# Mutating a nanobody against an archaeal acylphosphatase

The starting design was a 116-residue nanobody modelled against a helix and the neighbouring strands of an acylphosphatase from Nitrososphaerota. The structures and binding effects described here may be plausible, but all were computed and none measured.

Target: MTNQRVRLFVTGRVQGVFFRQSLKAKSIQNNVFGWVKNLPDGRVECVLEGTGDNVSKLVKWAHVGPANSIVENVEIHDEEFNNEFSKFDVLY

Starting nanobody: QLQLVESGGGLVQAGGSMRLSCAASGTDSIFLMGWHRQAPGKQRELVAKILDENIIYDDSVKGRFTISRDNTKNTVYLQMNSLKVEDTAVYYCAAYSVGGNYSKYWGQGTQVTVSS

Co-folded model of the target and the binder:
């Protein structure tokens, strides 16, 4: 059992398309915790913590996004797992 | 580790067609493959990508380009029809893998030149 933490920066038509809300729903469904927010430069940033298998489901989904989005790039940064989160927040 | 080998580029007249191929080899599990392109003086931009049943195209190529993947060979194809001079670029294959860390791999690039 491997625990993982990743930080993603998502580029494309990813704001105003329910990306953050969809990521939250998918994360909770898969026992992944952390947060997601829109950045002023038009990207979406998130932190995902959970088992490696569950985190990978969210990373894969992030390359697709919700139906009205166009995800052009997902930048992925591995981080040290800290068991920091017990919920998943949309940050504003 | 993955290696990506692209083939199929070259010179074509506007209105013509061309098919690019990209074969992946190595030990990593690939979850997504795609094509990007870079025209002179521009940033590398997404053309198309495929993850399982999900296919995403840039708006500039919808209806003209078709991406497909042969999962048994870890090979991705880009069928380019109705080519325009503005499609001239170096086309790069990309693959995203899951092994222990997430990794993104690029091919060497293949030049596509569309003449009027």
């Amino acid at each position: 059992m491997t625990n993982q933490r990743v930080r993603l920066f998502v580029t494309g038509r990813v704001q105003g398309v329910f990306f953050r809300q969809s990521l939250k729903a998918k994360s909770i469904q898969n026992n992944v915790f952390g947060w997601v927010k829109n950045l002023p430069d038009g990207r979406v940033e998130c932190v995902l913590e959970g088992t490696g298998d569950n985190v990978s489901k969210l990373v894969k989904w992030a390359h697709v996004g919700p139906a009205n989005s166009i995800v052009e790039n997902v930048e992925i940064h591995d981080e040290e797992f800290n068991n920091e989160f017990s919920k998943f927040d949309v940050l504003y | 580790q993955l290696q990506l080998v692209e083939s199929g580029g070259g010179l074509v007249q506007a209105g013509g067609s061309m098919r690019l191929s990209c074969a992946a080899s190595g030990t990593d599990s690939i979850f997504l493959m795609g094509w990007h392109r870079q025209a002179p003086g521009k940033q590398r931009e997404l053309v198309a990508k495929i993850l399982d049943e999900n296919i995403i195209y840039d708006d500039s190529v919808k209806g003209r380009f078709t991406i497909s993947r042969d999962n048994t060979k870890n090979t991705v194809y880009l069928q380019m029809n109705s080519l325009k001079v503005e499609d001239t670029a170096v086309y790069y294959c990309a693959a995203y893998s899951v092994g222990g860390n997430y990794s993104k791999y690029w091919g060497q690039g293949t030049q596509v030149t569309v003449s009027s």

Numbering runs sequentially along each chain, with no antibody scheme. Target H63 sat at the centre, against the nanobody's F31 and L32 (CDR1) and Y96 (CDR3), while F31 also touched target K60. In CDR2, K49 hydrogen-bonded to the target backbone at H63 and V71, L51 lay against K60, and N54 and I56 covered V64. In CDR3, Y102 nestled among target V6, S56, V59 and I76, N101 met D78, and K104 hydrogen-bonded to N73.

## D28L, F31Y and N101R

The D28L, F31Y and N101R variant ranked lower than the start. It added a hydroxyl to the ring against target K60 and H63, placed a positive charge near D78, and removed an acid that had no steady contact. No reliable pose emerged to show which change mattered.

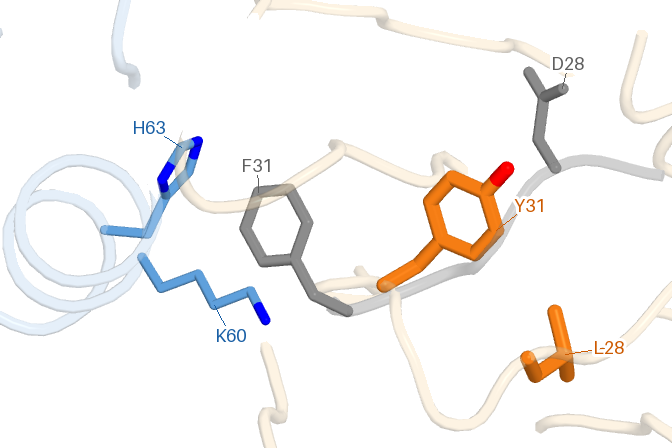
F31Y and D28L overlaid on the earlier pose with target K60 and H63; old side chains are gray, new ones orange and target residues blue. Here and below, any dashes link polar atoms that lie close in one sampled model; the text counts only contacts that most of the models share.

## K49Q and Y96D

Together, K49Q and Y96D were expected to hurt. The variant's placement was uncertain, but glutamine may not have reproduced lysine's bonds to the target backbone, and aspartate offered target H63 no ring.

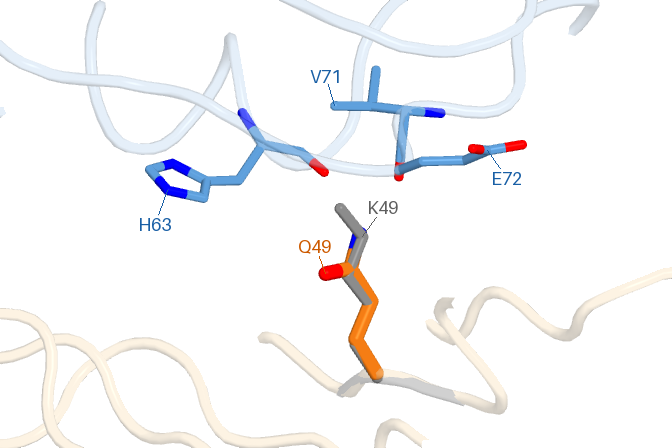
K49Q overlaid on the earlier pose, with target H63, V71 and E72.

## F31Q and L51W

Pairing F31Q with L51W gave a predicted loss. Both original residues had rested against target K60, so making one polar and the other bulky may have spoiled that fit. There was no dependable pose to check.

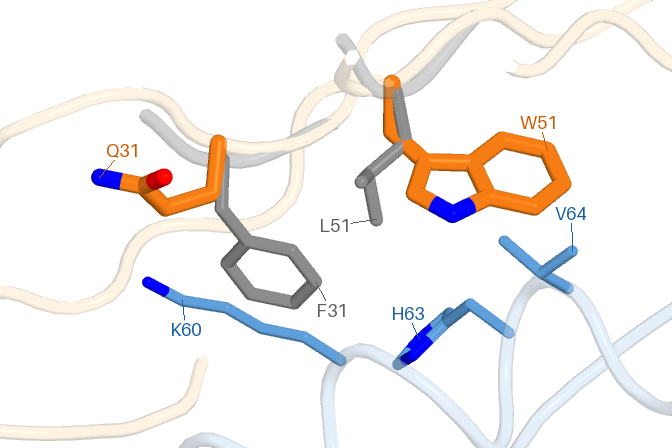
L51W and F31Q overlaid on the earlier pose, with target K60, H63 and V64.

## L32K and Y96F

L32K with Y96F scored below the start and could not be placed confidently. Both positions had touched target H63. Phenylalanine kept the ring, making the new charge at 32 the likelier problem, though neither mutation was tested alone.

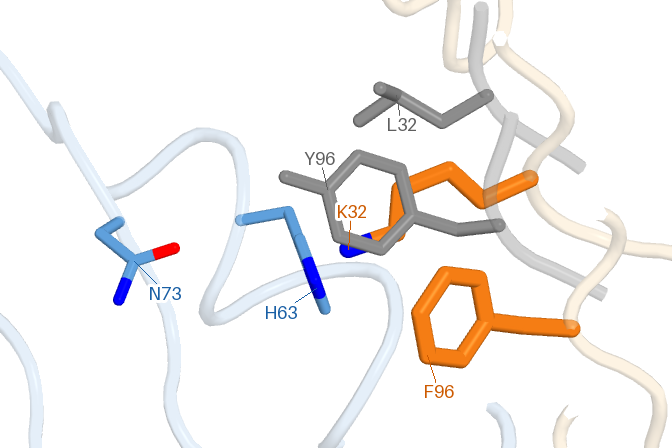
L32K and Y96F with target H63 and N73.

## F31H and N54T

With F31H and N54T, the nanobody was predicted to bind more weakly. A smaller, more polar ring replaced the one against target K60 and H63, and a branched residue replaced the amide on V64. The resulting geometry was unresolved.

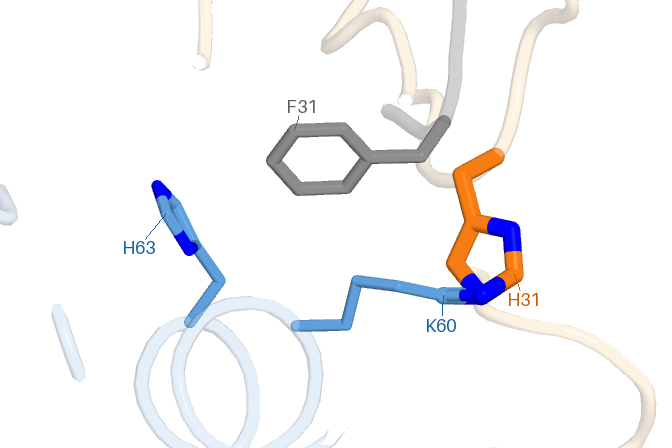
F31H with target K60 and H63.

## S97A and N101R

S97A plus N101R ranked higher than the start and became the working design. Position 97 made no steady contact before or after, and R101 only grazed target D78, where asparagine had packed. Nanobody Y96 gained a hydrogen bond to target N73, so the benefit may have been indirect.

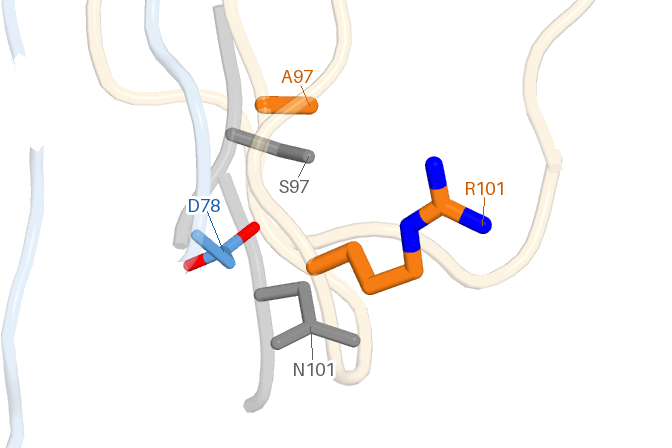
N101R and S97A with target D78.

## R101F and Y102F

R101F with Y102F scored below the working design. F101 settled against target D78, while F102 kept V6, V59 and I76 and added S56. These contacts did not explain the loss, though removing both a charge and a hydroxyl may have mattered.

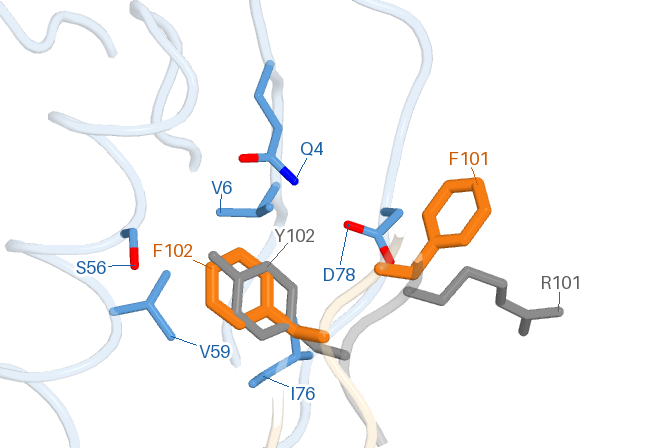
Y102F and R101F with target V6, S56, V59, I76 and D78.

## N54I and Y96H

N54I and Y96H gave a predicted gain and were carried forward. The two positions still met target V64 and H63, respectively, but the nanobody shifted. Its L32 and L51 reached target V64 and its framework L46 reached I70, while K104 lost its bond to target N73. The broader hydrophobic contact plausibly outweighed that bond.

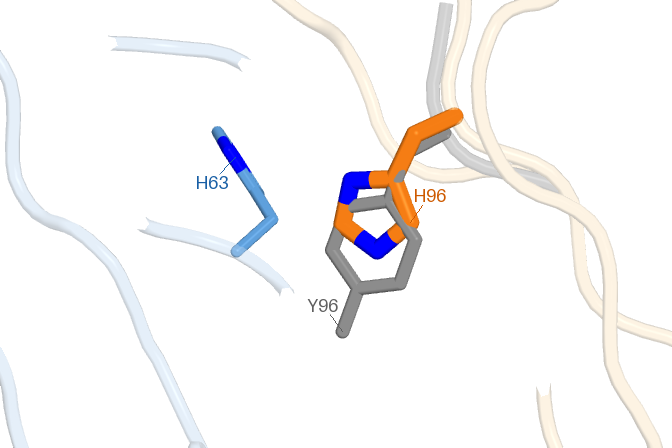
Y96H with target H63, the old binder overlaid on the new pose.

## S29D, I54N and R101W

The variant carrying S29D, I54N and R101W was predicted to bind more tightly and became the working design. R101 had by now formed a hydrogen bond to the backbone of target I76. Tryptophan kept that bond and also lay across V6, I76 and D78, probably helping because indole combines a donor with a broad face.

Position 29 still had no steady contact, and the restored N54 only brushed target V64. Nanobody L32 lost target V64, and Y102 lost a contact with target H63.

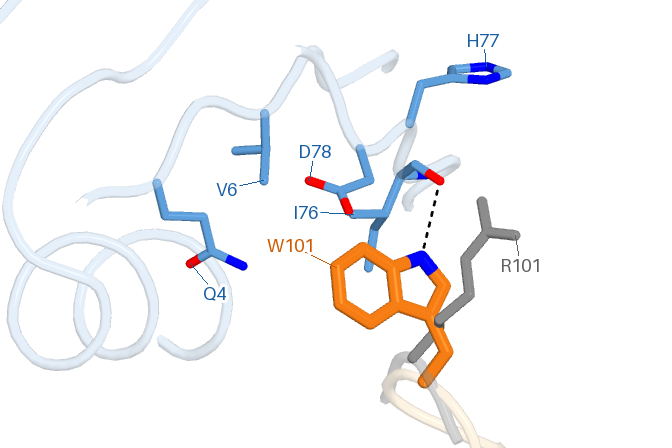
R101W with target Q4, V6, I76, H77 and D78.

## F31I and N54S

F31I with N54S ranked far lower, and no trustworthy pose was found. Since N54 had hardly touched target V64, losing the flat ring against K60 and H63 seemed the likelier cause.

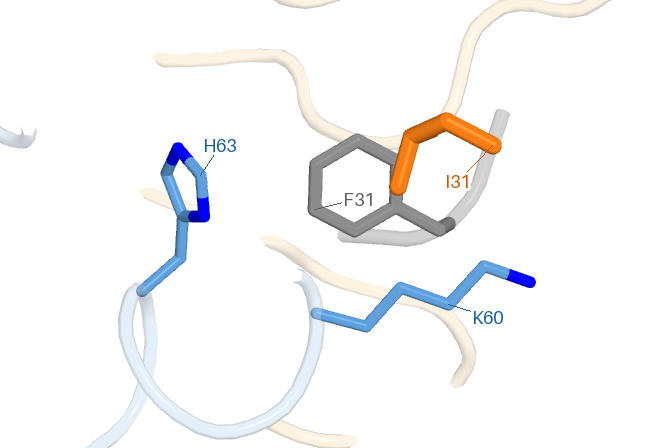
F31I with target K60 and H63.

## L32Q and K49V

L32Q and K49V produced a large predicted loss and left the placement uncertain. Valine's side chain could not donate lysine's hydrogen bonds to target H63 and V71, and glutamine made a nonpolar neighbour of H63 polar.

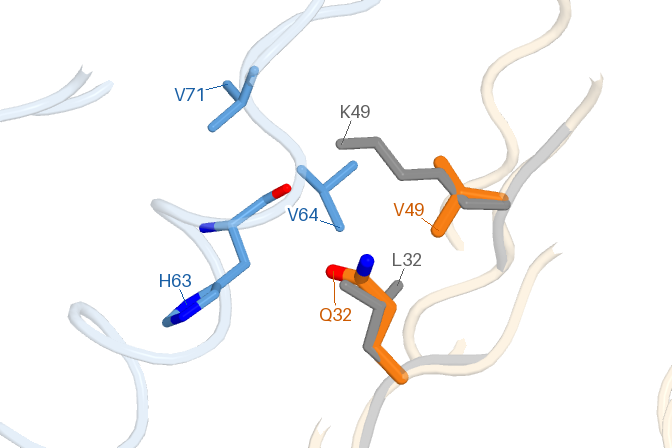
K49V and L32Q overlaid on the earlier pose, with target H63, V64 and V71.

## L32V, I56T and H96D

Combining L32V, I56T and H96D was expected to hurt. Positions 32 and 96 still touched target H63, but T56 gave up isoleucine's packing on V64 and A67 and merely skimmed I70.

The pose shifted, separating nanobody L46, L51 and W101 from target I70, V64 and I76, respectively. New contacts from F31, L46 and N54 to target V59, E72 and V64 apparently did not compensate.

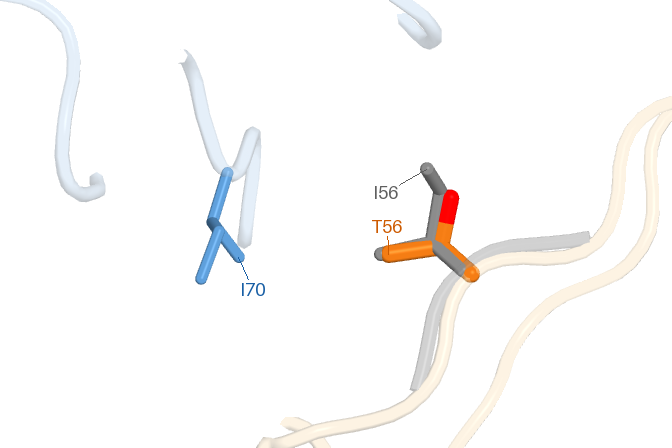
I56T with target I70, the old binder overlaid on the new pose.

## H96F and W101R

H96F with W101R scored far below the working design. F96 stayed against target H63, while R101 traded tryptophan's packing and backbone bond for a salt bridge with D78. As the nanobody moved, L46 left target I70, although N54 and K104 regained target V64 and N73. The charge pair seemed a poor substitute for the indole, but H96F may have contributed.

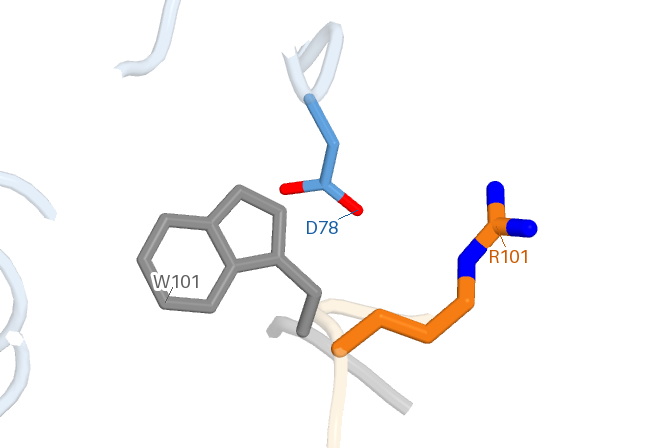
W101R with target D78, the old binder overlaid on the new pose.

## L32Y, K49S and V98E

The L32Y, K49S and V98E variant was predicted to bind far more weakly and had no convincing pose. Serine was probably too short for lysine's backbone bonds, and tyrosine may have crowded target H63. V98 had only grazed target K60, and an acid there did not rescue the combination.

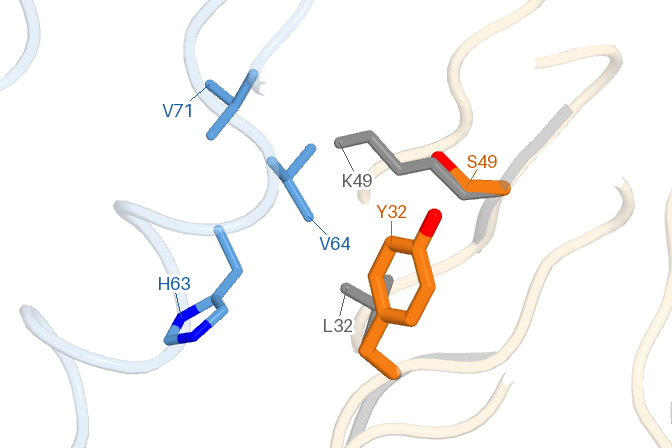
L32Y and K49S overlaid on the earlier pose, with target H63, V64 and V71.

## F31Y and N54S

F31Y plus N54S ranked far lower. Y31 retained target K60 and H63, and S54 packed against V64, so the local contacts offered little explanation. Elsewhere, L46 lost target I70, I56 lost target V64, and Y102 exchanged its hydrogen bond to target S56 for simple packing.

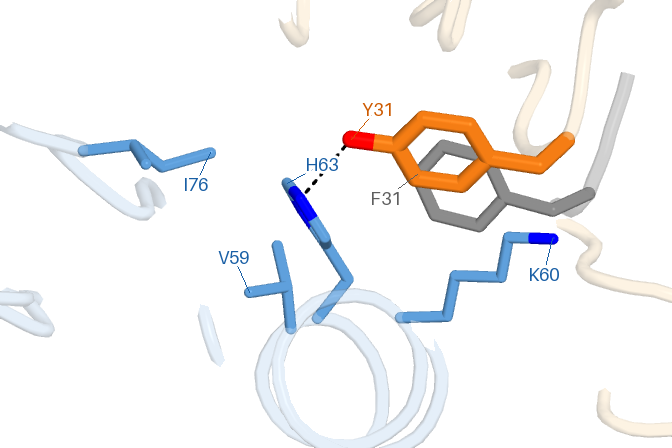
F31Y with target V59, K60, H63 and I76.

## H96Q and Y102L

H96Q and Y102L were expected to hurt badly. They removed one ring from target H63 and another from V59 and I76, along with the hydrogen bond to S56. Either could have mattered, and the new pose was too uncertain to interpret.

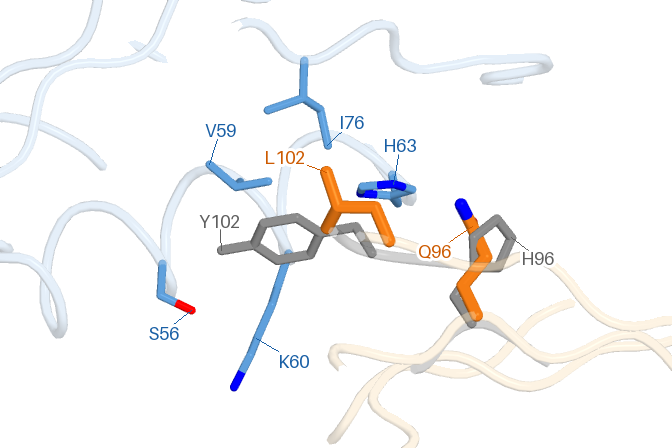
Y102L and H96Q overlaid on the earlier pose, with target S56, V59, H63 and I76.

## L32F and Y102G

L32F with Y102G brought a large predicted loss, without a reliable pose. Glycine left no side chain to meet target S56, V59 and I76, while phenylalanine may have been too bulky beside H63.

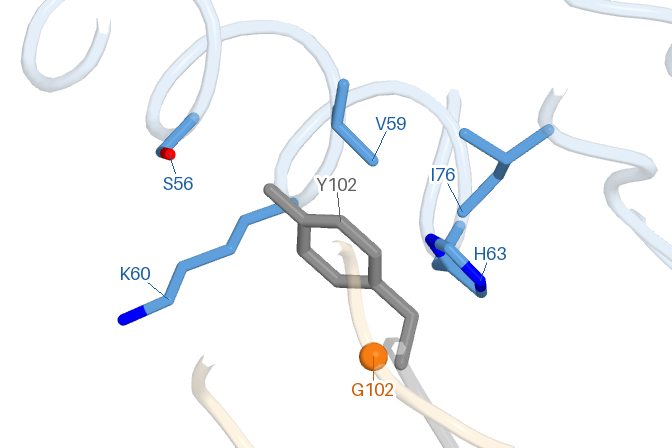
Y102G with target S56, V59, K60, H63 and I76.

## What the target wants from a binder

The best design came from the S29D, I54N and R101W variant. It differed from the start by S29D, Y96H, S97A and N101W and ranked far higher, with a moderately confident predicted interface.

Final nanobody: QLQLVESGGGLVQAGGSMRLSCAASGTDDIFLMGWHRQAPGKQRELVAKILDENIIYDDSVKGRFTISRDNTKNTVYLQMNSLKVEDTAVYYCAAHAVGGWYSKYWGQGTQVTVSS

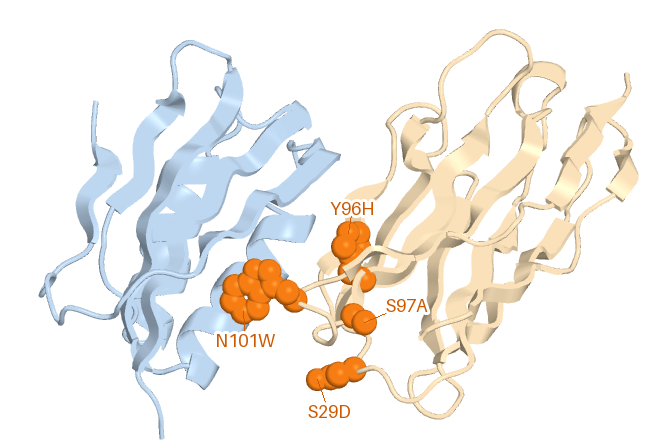
The final complex, with the target pale blue, the binder pale orange and side chains that differ from the start as orange spheres.

The predictions favored surrounding target H63 with the nanobody's nonpolar F31 and L32 and compact H96 ring, while the long donor K49 reached the target backbone. They also favored aliphatic side chains at 46, 51 and 56, covering target I70, V64 and A67. In CDR3, the preference was for aromatics that could also hydrogen-bond: W101 across target V6, I76 and D78, and Y102 against target S56, V59 and I76.

The rankings argued against replacing F31, L32, K49 or Y102, making 56 small and polar, or trading W101 for a salt bridge. Every variant carried several mutations, so these preferences for individual positions remain inferences.